# Reading mutations in a minibinder against FliJ

The target is the flagellar protein FliJ from a Methylococcaceae bacterium. The site is a helical surface that mixes aromatic and aliphatic side chains with polar and charged ones. All structures and binding effects described here come from prediction, and none has been measured.

Target sequence: MANHWSTLKNIRQSSVDAAQAACLAQQKLLADTEASIQSLDGYINDYHSELMNAEQNSARLDVIVRLREFIQQLYDMKKAQRQKSLQLQQEMHQKQQHLNTCLTELKVIEKIEEREQEALQAFRDYQEMRENEETARQVFLTHRDGG

Starting minibinder, 72 residues: PRPPPSRRRLRAFAPLYRAARRLARRIASGSGSSPRERRRARRYARAFRRLARENPPLASLFIDAAEALERA

Predicted structure:
């Protein structure tokens, strides 16, 4: 049968599970953002090479201008993703702190439950000791009367 | 050599990213949300969702932009 400590422990465990899921979701968001930065670096390098080739081959001015504008957009996108990565890292820290709080609260409930079980067992041991002492006293008194 | 189709579409639509971000900011602030601007925002959002499908490594970037425009 569940007691109120078991019920509280289940509630705290659910909070831990939710906090862990939030951390994992945040980690995926951060990883996706970092992967996009790596892809943007690759695109920037590729299109810088394309721009150099176009300039060396005397491509039309409108082609060169559009290519420069596109490369600038890739840099702007990279800047936005770096800012997002920093925000996600700050949020990850906060979610990790929340998880640690949830784990501490669960441990407190577990420790209270452990202490109550220890106290109950100590009480049972004391009662058993008193019963054994009474039994021994009666046996002793029986032998003394007999003899 | 000719760039692959997904890179050609990126080259054609990614330059709208700066304008789309500005539009999303204006709509979020409430200072210029006309019906014409909201229709343009939805059109940009559909384009960015298409770009996200075609460019998985950049998906988070384009989905974020699309969601910002759709919330307007």
């Amino acid at each position: 049968m569940a007691n109120h400590w078991s019920t509280l422990k289940n509630i705290r465990q659910s909070s831990v599970d939710a906090a862990q899921a939030a951390c994992l979701a945040q980690q995926k968001l951060l990883a996706d953002t970092e992967a996009s930065i790596q892809s943007l670096d690759g695109y920037i390098n590729d299109y810088h090479s394309e721009l150099m080739n176009a300039e060396q081959n005397s491509a039309r001015l409108d082609v060169i201008v559009r290519l420069r504008e596109f490369i600038q957009q890739l840099y702007d996108m990279k800047k936005a993703q770096r800012q997002k990565s920093l925000q996600l890292q700050q949020e990850m820290h906060q979610k990790q702190q929340h998880l640690n709080t949830c784990l501490t609260e669960l441990k407190v409930i577990e420790k209270i439950e452990e202490r109550e079980q220890e106290a109950l067992q100590a009480f049972r041991d004391y009662q058993e000791m008193r019963e054994n002492e009474e039994t021994a006293r009666q046996v002793f008194l029986t032998h003394r009367d007999g003899g | 050599p000719r760039p692959p189709p997904s890179r050609r579409r990126l080259r054609a639509f990614a330059p709208l990213y700066r304008a789309a971000r500005r539009l999303a900011r204006r709509i979020a602030s409430g200072s210029g949300s006309s019906p014409r601007e909201r229709r343009r925002a939805r059109r940009y959002a559909r384009a960015f969702r298409r770009l996200a499908r075609e460019n998985p490594p950049l998906a988070s970037l384009f989905i974020d932009a699309a969601e910002a425009l759709e919330r307007a």

Each variant is made from the best design so far and compared with it. Residues belong to the binder unless identified as the target's.

## Variant 1

Problem: What follows from Arg7 to Gln and Tyr17 to Gln in helix 1, with Leu61 to Trp in helix 3?

Solution: The predicted effect is negative. Neither this variant nor the start has a reliable placement on the target, so contacts cannot explain the difference. The start is kept.

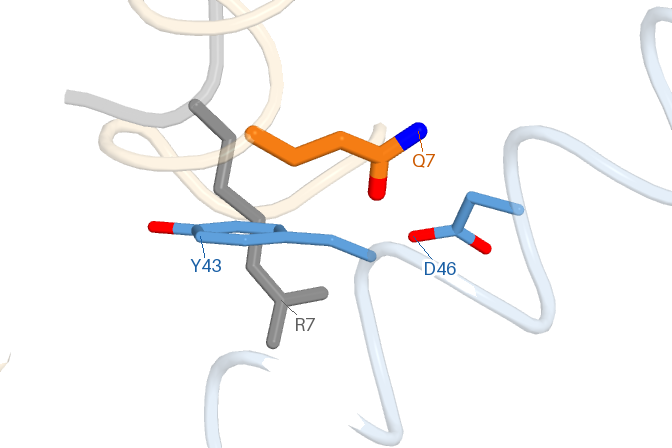
Arg7 to Gln near target Tyr43 and Asp46, with the old binder laid onto the new pose; old side chains are gray, new ones orange and target residues blue. Only one of the repeated predictions is pictured each time, with dashes for its possible hydrogen bonds; the text follows the consensus of the predictions, so the two can differ.

## Variant 2

Problem: How do Pro15 to Arg, Tyr17 to Trp and Leu61 to Val fare?

Solution: They bring a large predicted gain and are carried forward. The binder now has a defined pose: Trp17 lies against target Asp76, Met77 and Ala80, Val61 meets target Gln81, and Arg15 grazes target Gln73. The broad indole may cover this patch well, and removing proline may steady helix 1, but no mutation is tested alone.

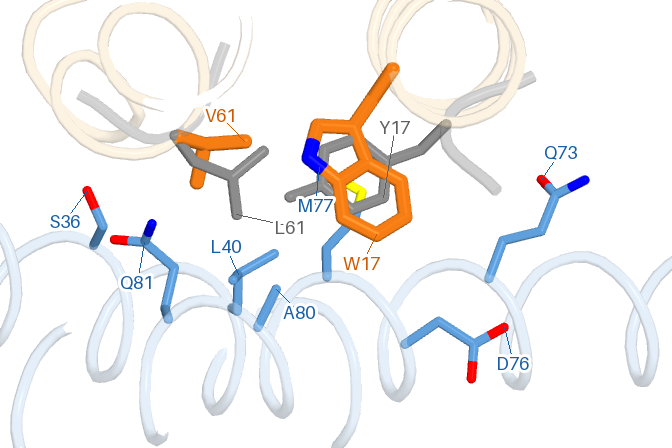
Leu61 to Val and Tyr17 to Trp, with target Ser36, Leu40, Gln73, Asp76, Met77, Ala80 and Gln81.

## Variant 3

Problem: What does Arg21 to Ser, in helix 1, do alone?

Solution: It causes a large predicted loss and is dropped. Arg21 only brushes target Ala80, yet with serine the pose becomes uncertain. So light a contact does not explain this; arginine may help through its charge or by favoring the helix.

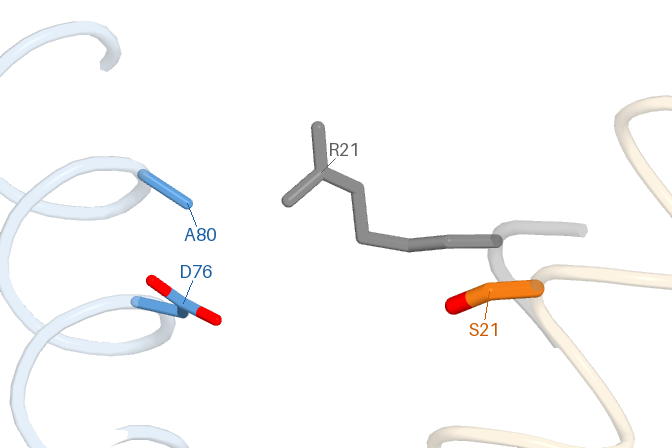
Arg21 to Ser, with target Asp76 and Ala80.

## Variant 4

Problem: What is the effect of Leu51 to Tyr in helix 2?

Solution: The predicted effect is positive, and Tyr51 stays. Neither side chain contacts the target consistently, so the benefit is probably indirect. Val61 and Phe62 now pack against target Met77, while hydrogen bonds from the Pro57 backbone to target Ser36 and Ser39, and from Ser60 to target Thr33, disappear. The binder seems to trade polar contacts for nonpolar packing.

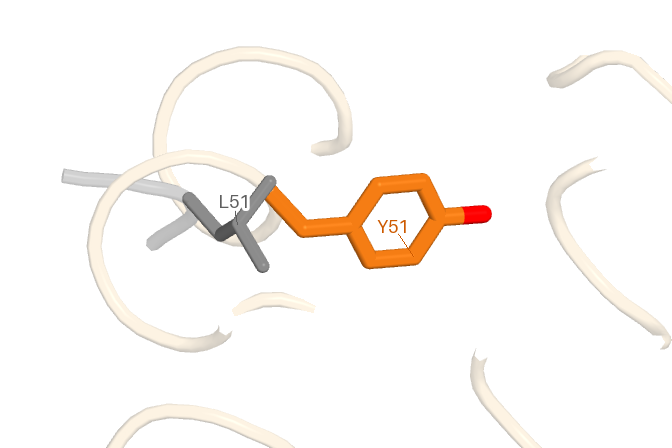
Leu51 to Tyr, with no target residue close enough to draw.

## Variant 5

Problem: How does Asp64 to Asn, in helix 3, compare?

Solution: This is a predicted loss, so Asp64 stays. Asn64 still touches target Lys84 and adds a hydrogen bond to target Gln81. However, Val61 and Phe62 leave target Met77, and Arg71 comes near the similarly charged target Lys84. Lost packing and less favorable charge may outweigh the new bond.

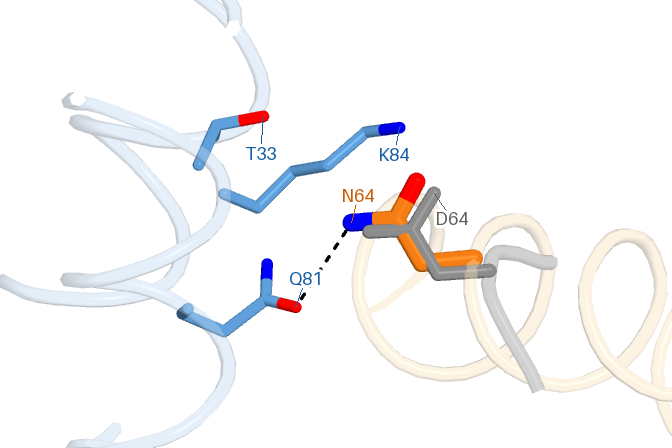
Asp64 to Asn, with target Thr33, Gln81 and Lys84.

## Variant 6

Problem: What comes of Arg7 to Tyr, Ala14 to Thr and, in a loop, Pro57 to Gln?

Solution: The predicted effect is about neutral, and nothing is adopted. Tyr7 gives up the salt bridge to target Glu50 but packs against target Tyr47 and Phe70. Thr14 reaches target Met77 and hydrogen-bonds to target Gln73, and Gln57 forms a backbone hydrogen bond with target Ser39. Phe62 loses target Met77. These changes may cancel.

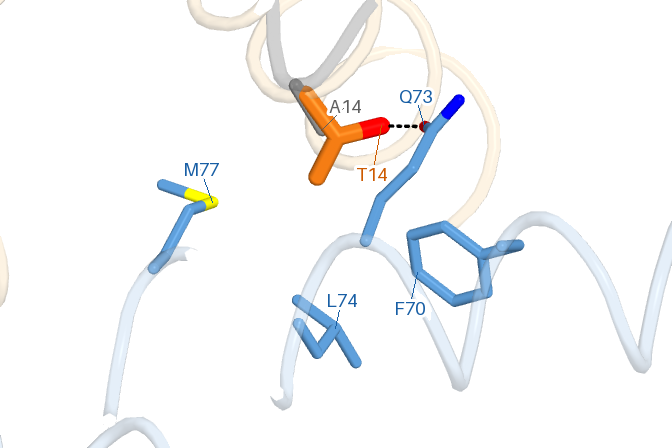
Ala14 to Thr, with target Phe70, Gln73, Leu74 and Met77.

## Variant 7

Problem: What happens with Arg11 to Met, Arg21 to Val and loop residue Leu58 to His?

Solution: A large predicted loss rules the set out. No dependable pose remains. Arg11 had sat on target Phe70 near target Arg66, and Leu58 on target Leu40 and Tyr43. Polar histidine may suit that greasy patch poorly, and replacing Arg21 is already known to be costly in variant 3.

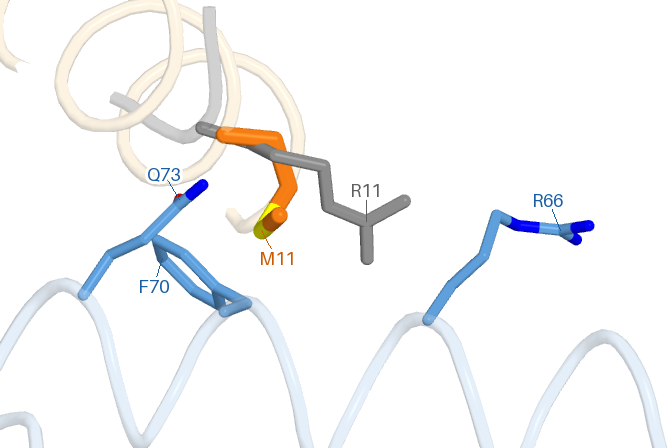
Arg11 to Met, with the variant laid onto the earlier design's pose, near target Arg66, Phe70 and Gln73.

## Variant 8

Problem: Do Arg7 to Met, Trp17 to Asn and Ser60 to Arg help or hurt?

Solution: The predicted effect is strongly negative, and they are discarded. The binder has no reliable placement. Methionine cannot make the salt bridge to target Glu50, asparagine offers little of tryptophan's surface, and arginine may crowd the spot where Ser60 hydrogen-bonds to target Ser36 and Gln81. Any of these could contribute.

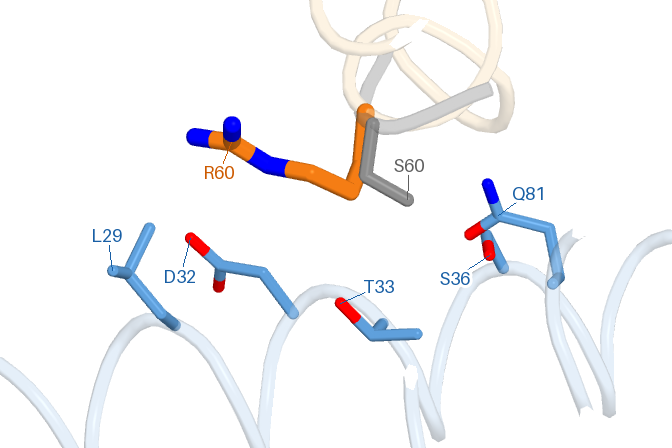
Ser60 to Arg, with target Leu29, Asp32, Thr33, Ser36 and Gln81.

## Variant 9

Problem: How does helix 1 respond to Arg7 to Lys, Arg11 to Met and Arg18 to Ser?

Solution: The result is a predicted gain, and all three are carried forward. Lys7 preserves the packing on target Tyr47 and the salt bridge to target Glu50. Met11 packs against target Phe70 and Arg66 without bringing a positive charge beside the latter. Ser18 mostly withdraws from target Gln73. Reduced repulsion is a plausible cause, which suggests that variant 7 suffers from its other mutations.

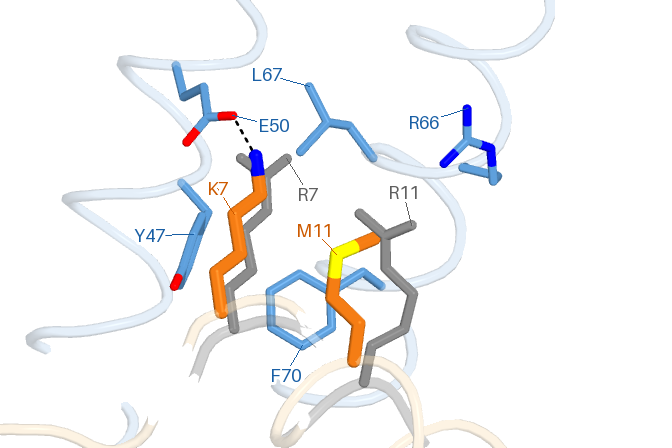
Arg7 to Lys and Arg11 to Met, with target Tyr47, Glu50, Arg66, Leu67 and Phe70.

## Variant 10

Problem: What results from Lys7 to Arg, Ala14 to Met and Pro57 to Gln?

Solution: The predicted loss is large, and the set is dropped. Arg7 keeps lysine's contacts, and Gln57 behaves as in variant 6. Met14 extends beyond target Phe70 and Gln73 to Leu74 and Met77, while Trp17 loses target Ala80 and Phe62 loses target Met77. The longer side chain may wedge its neighbors away.

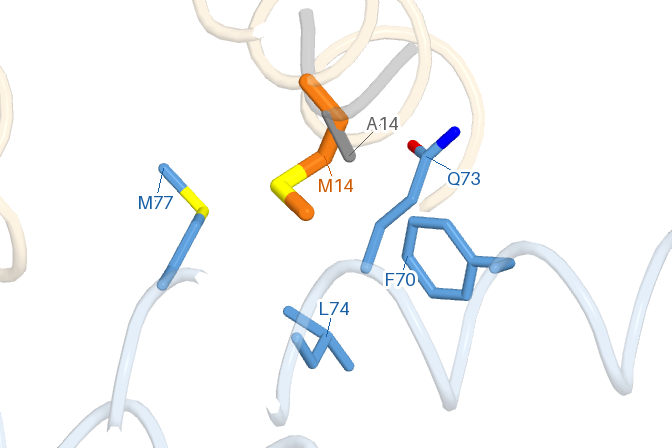
Ala14 to Met, with target Phe70, Gln73, Leu74 and Met77.

## Variant 11

Problem: Where do Lys7 to Pro, Ser60 to Pro and Asp64 to Ser leave the design?

Solution: There is essentially no predicted change, so the best design so far stands. Pro7 loses the salt bridge to target Glu50, Pro60 swaps hydrogen bonds for packing on target Asp32 and Ser36, and Ser64 only skims target Gln81 and Lys84. These polar contacts, and the charge at 64, appear dispensable in this combination.

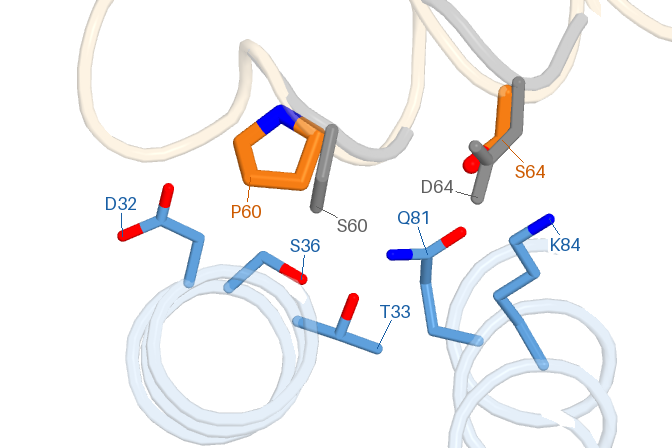
Ser60 to Pro and Asp64 to Ser, with target Asp32, Thr33, Ser36, Gln81 and Lys84.

## Variant 12

Problem: What about loop residue Pro5 to Tyr, with Arg15 to His and Ser18 to Trp?

Solution: The predicted effect is strongly negative, and none is kept. Tyr5 loses proline's packing on target Tyr43, His15 loses a backbone hydrogen bond with target Gln73, and Phe62 leaves target Met77. Trp18 packs on target Glu69 and Gln73 and hydrogen-bonds to target Asp76, but these additions evidently do not compensate.

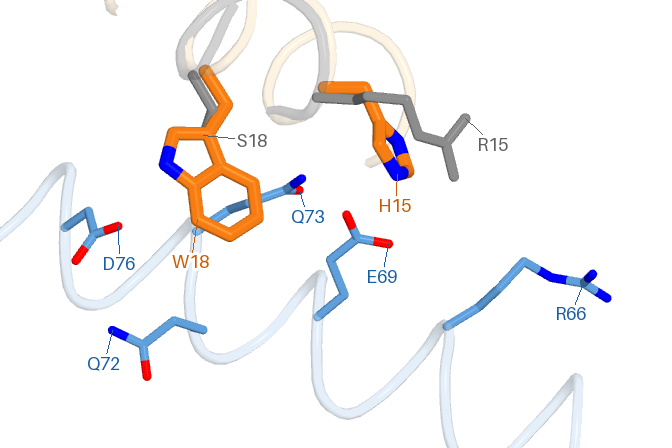
Ser18 to Trp and Arg15 to His, with target Arg66, Glu69, Gln72, Gln73 and Asp76.

## Variant 13

Problem: How do Lys7 to Arg, Arg15 to Tyr and Val61 to Leu perform?

Solution: They give a predicted loss and are set aside. Arg7 and Leu61 retain their predecessors' partners. Tyr15 packs on target Glu69 and Gln73 and hydrogen-bonds to the target backbone at Arg66 and Phe70. Meanwhile Pro5 leaves target Tyr43 and Ala14 leaves target Gln73, so helix 1 may sit less well.

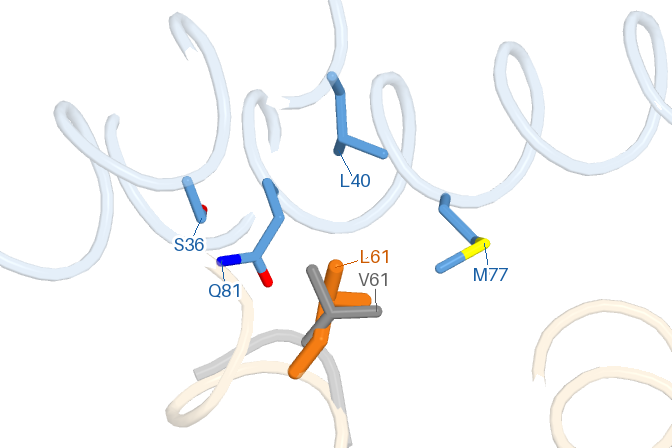
Val61 to Leu, with target Ser36, Leu40, Met77 and Gln81.

## Variant 14

Problem: What do Met11 to Leu, Leu58 to Asp and Asp64 to Asn do together?

Solution: They produce a large predicted loss and are rejected. The pose is no longer well defined. Aspartate would put a charge against target Leu40 and Tyr43, a likely penalty, though Asn64 is unfavorable alone and Leu11 may also contribute.

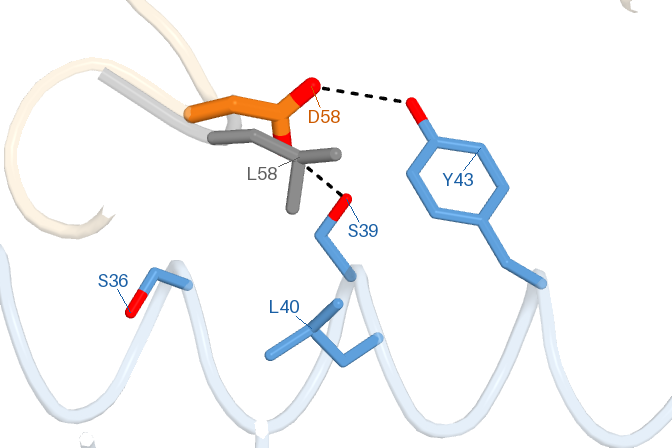
Leu58 to Asp, with target Ser36, Ser39, Leu40 and Tyr43.

## Variant 15

Problem: What is expected from Leu10 to Tyr in helix 1, Pro57 to Thr and Asp64 to His?

Solution: Again the predicted effect is strongly negative, and the design stays unchanged. The binder's placement becomes uncertain. Leu10 had packed against target Tyr43 and Phe70, where tyrosine may be too bulky. The accompanying mutations beside target Ser39 and Lys84 prevent a firm attribution.

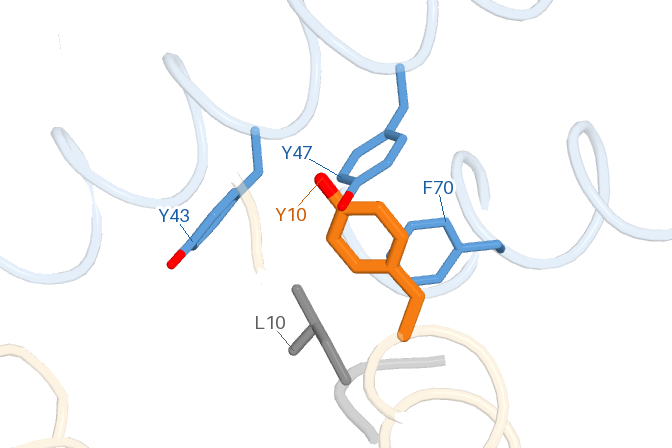
Leu10 to Tyr, with the variant laid onto the earlier design's pose, near target Tyr43, Tyr47 and Phe70.

## Variant 16

Problem: How do Met11 to Val, Trp17 to Ile and loop residue Asn55 to Trp fare?

Solution: A large predicted loss follows, so none is adopted. Val11 keeps target Phe70 but misses target Arg66, and Trp55 finds no lasting partner. Ile17 only grazes target Met77, which Val61 and Phe62 also leave. Nonpolar character alone seems insufficient at 11 and 17 without reach.

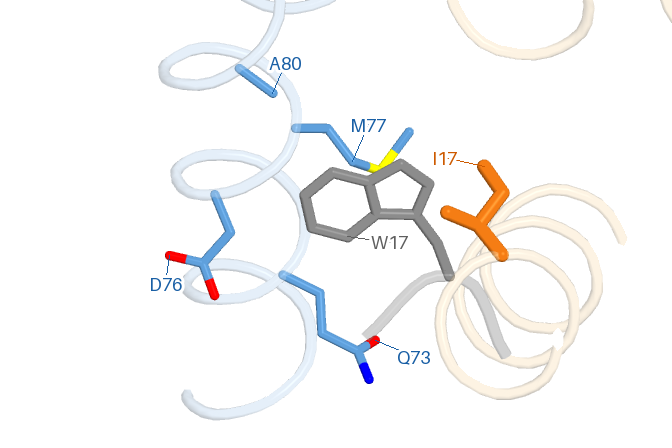
Trp17 to Ile, with target Gln73, Asp76, Met77 and Ala80.

## Variant 17

Problem: What follows from Ala14 to Asn, Ser18 to Asn and, in helix 3, Phe62 to Thr?

Solution: The predicted effect is strongly negative, and the set is dropped. No trustworthy pose emerges. Asn14 would place an amide against target Phe70, while Thr62 removes a ring that touches target Met77 and may support the binder's fold. Their shares cannot be separated.

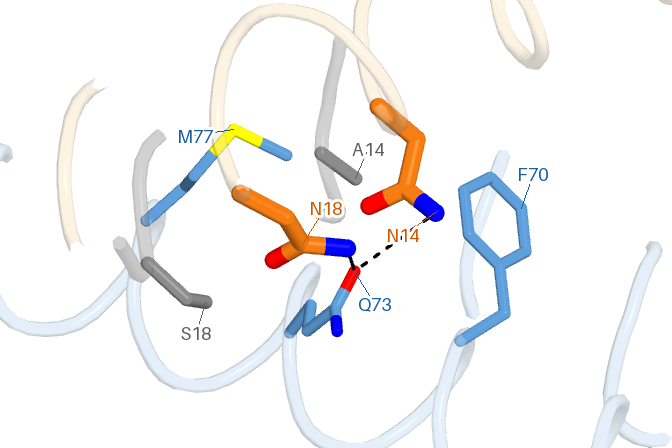
Ala14 to Asn and Ser18 to Asn, with target Phe70, Gln73 and Met77.

## What this target wants

Variant 9 is the best overall, with a confidently modelled interface and a large predicted gain over the start. It carries Lys7, Met11, Arg15, Trp17, Ser18, Tyr51 and Val61.

Final sequence: PRPPPSKRRLMAFARLWSAARRLARRIASGSGSSPRERRRARRYARAFRRYARENPPLASVFIDAAEALERA

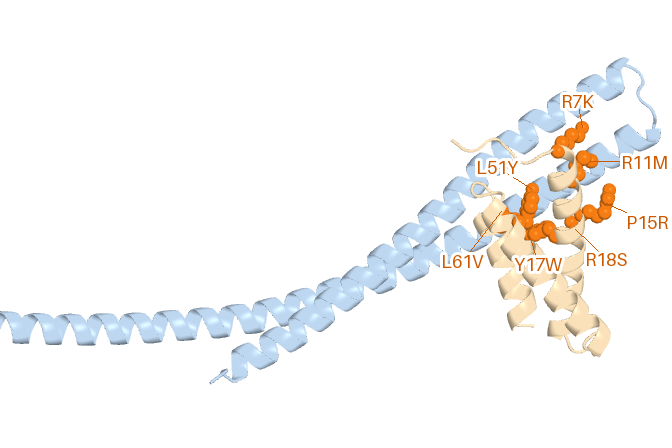
The final complex, with the target pale blue, the binder pale orange and side chains that differ from the start as orange spheres.

The predictions favor close nonpolar packing on target Tyr43, Phe70 and Met77. In helix 1, that means leucine at 10, a long uncharged side chain at 11 beside target Arg66, a small one at 14 and a broad aromatic at 17. Pro5 and Leu58 cover target Tyr43, with Leu58 also reaching target Leu40, while Val61 and Phe62 meet target Met77.

Around this core, Lys7 pairs with target Glu50, Arg15 contacts target Gln73, Ser60 hydrogen-bonds to target Ser36 and Gln81, and Asp64 faces target Lys84. Positions 7, 60 and 64 appear to allow some substitution. Arg21 and Tyr51 are favored despite little or no direct contact.

The predictions argue against bulk at 10 or 14, polar residues at 58 and smaller side chains at 17, although these lessons come from combined mutations. Above all, they disfavor adding contacts at the expense of the existing packing.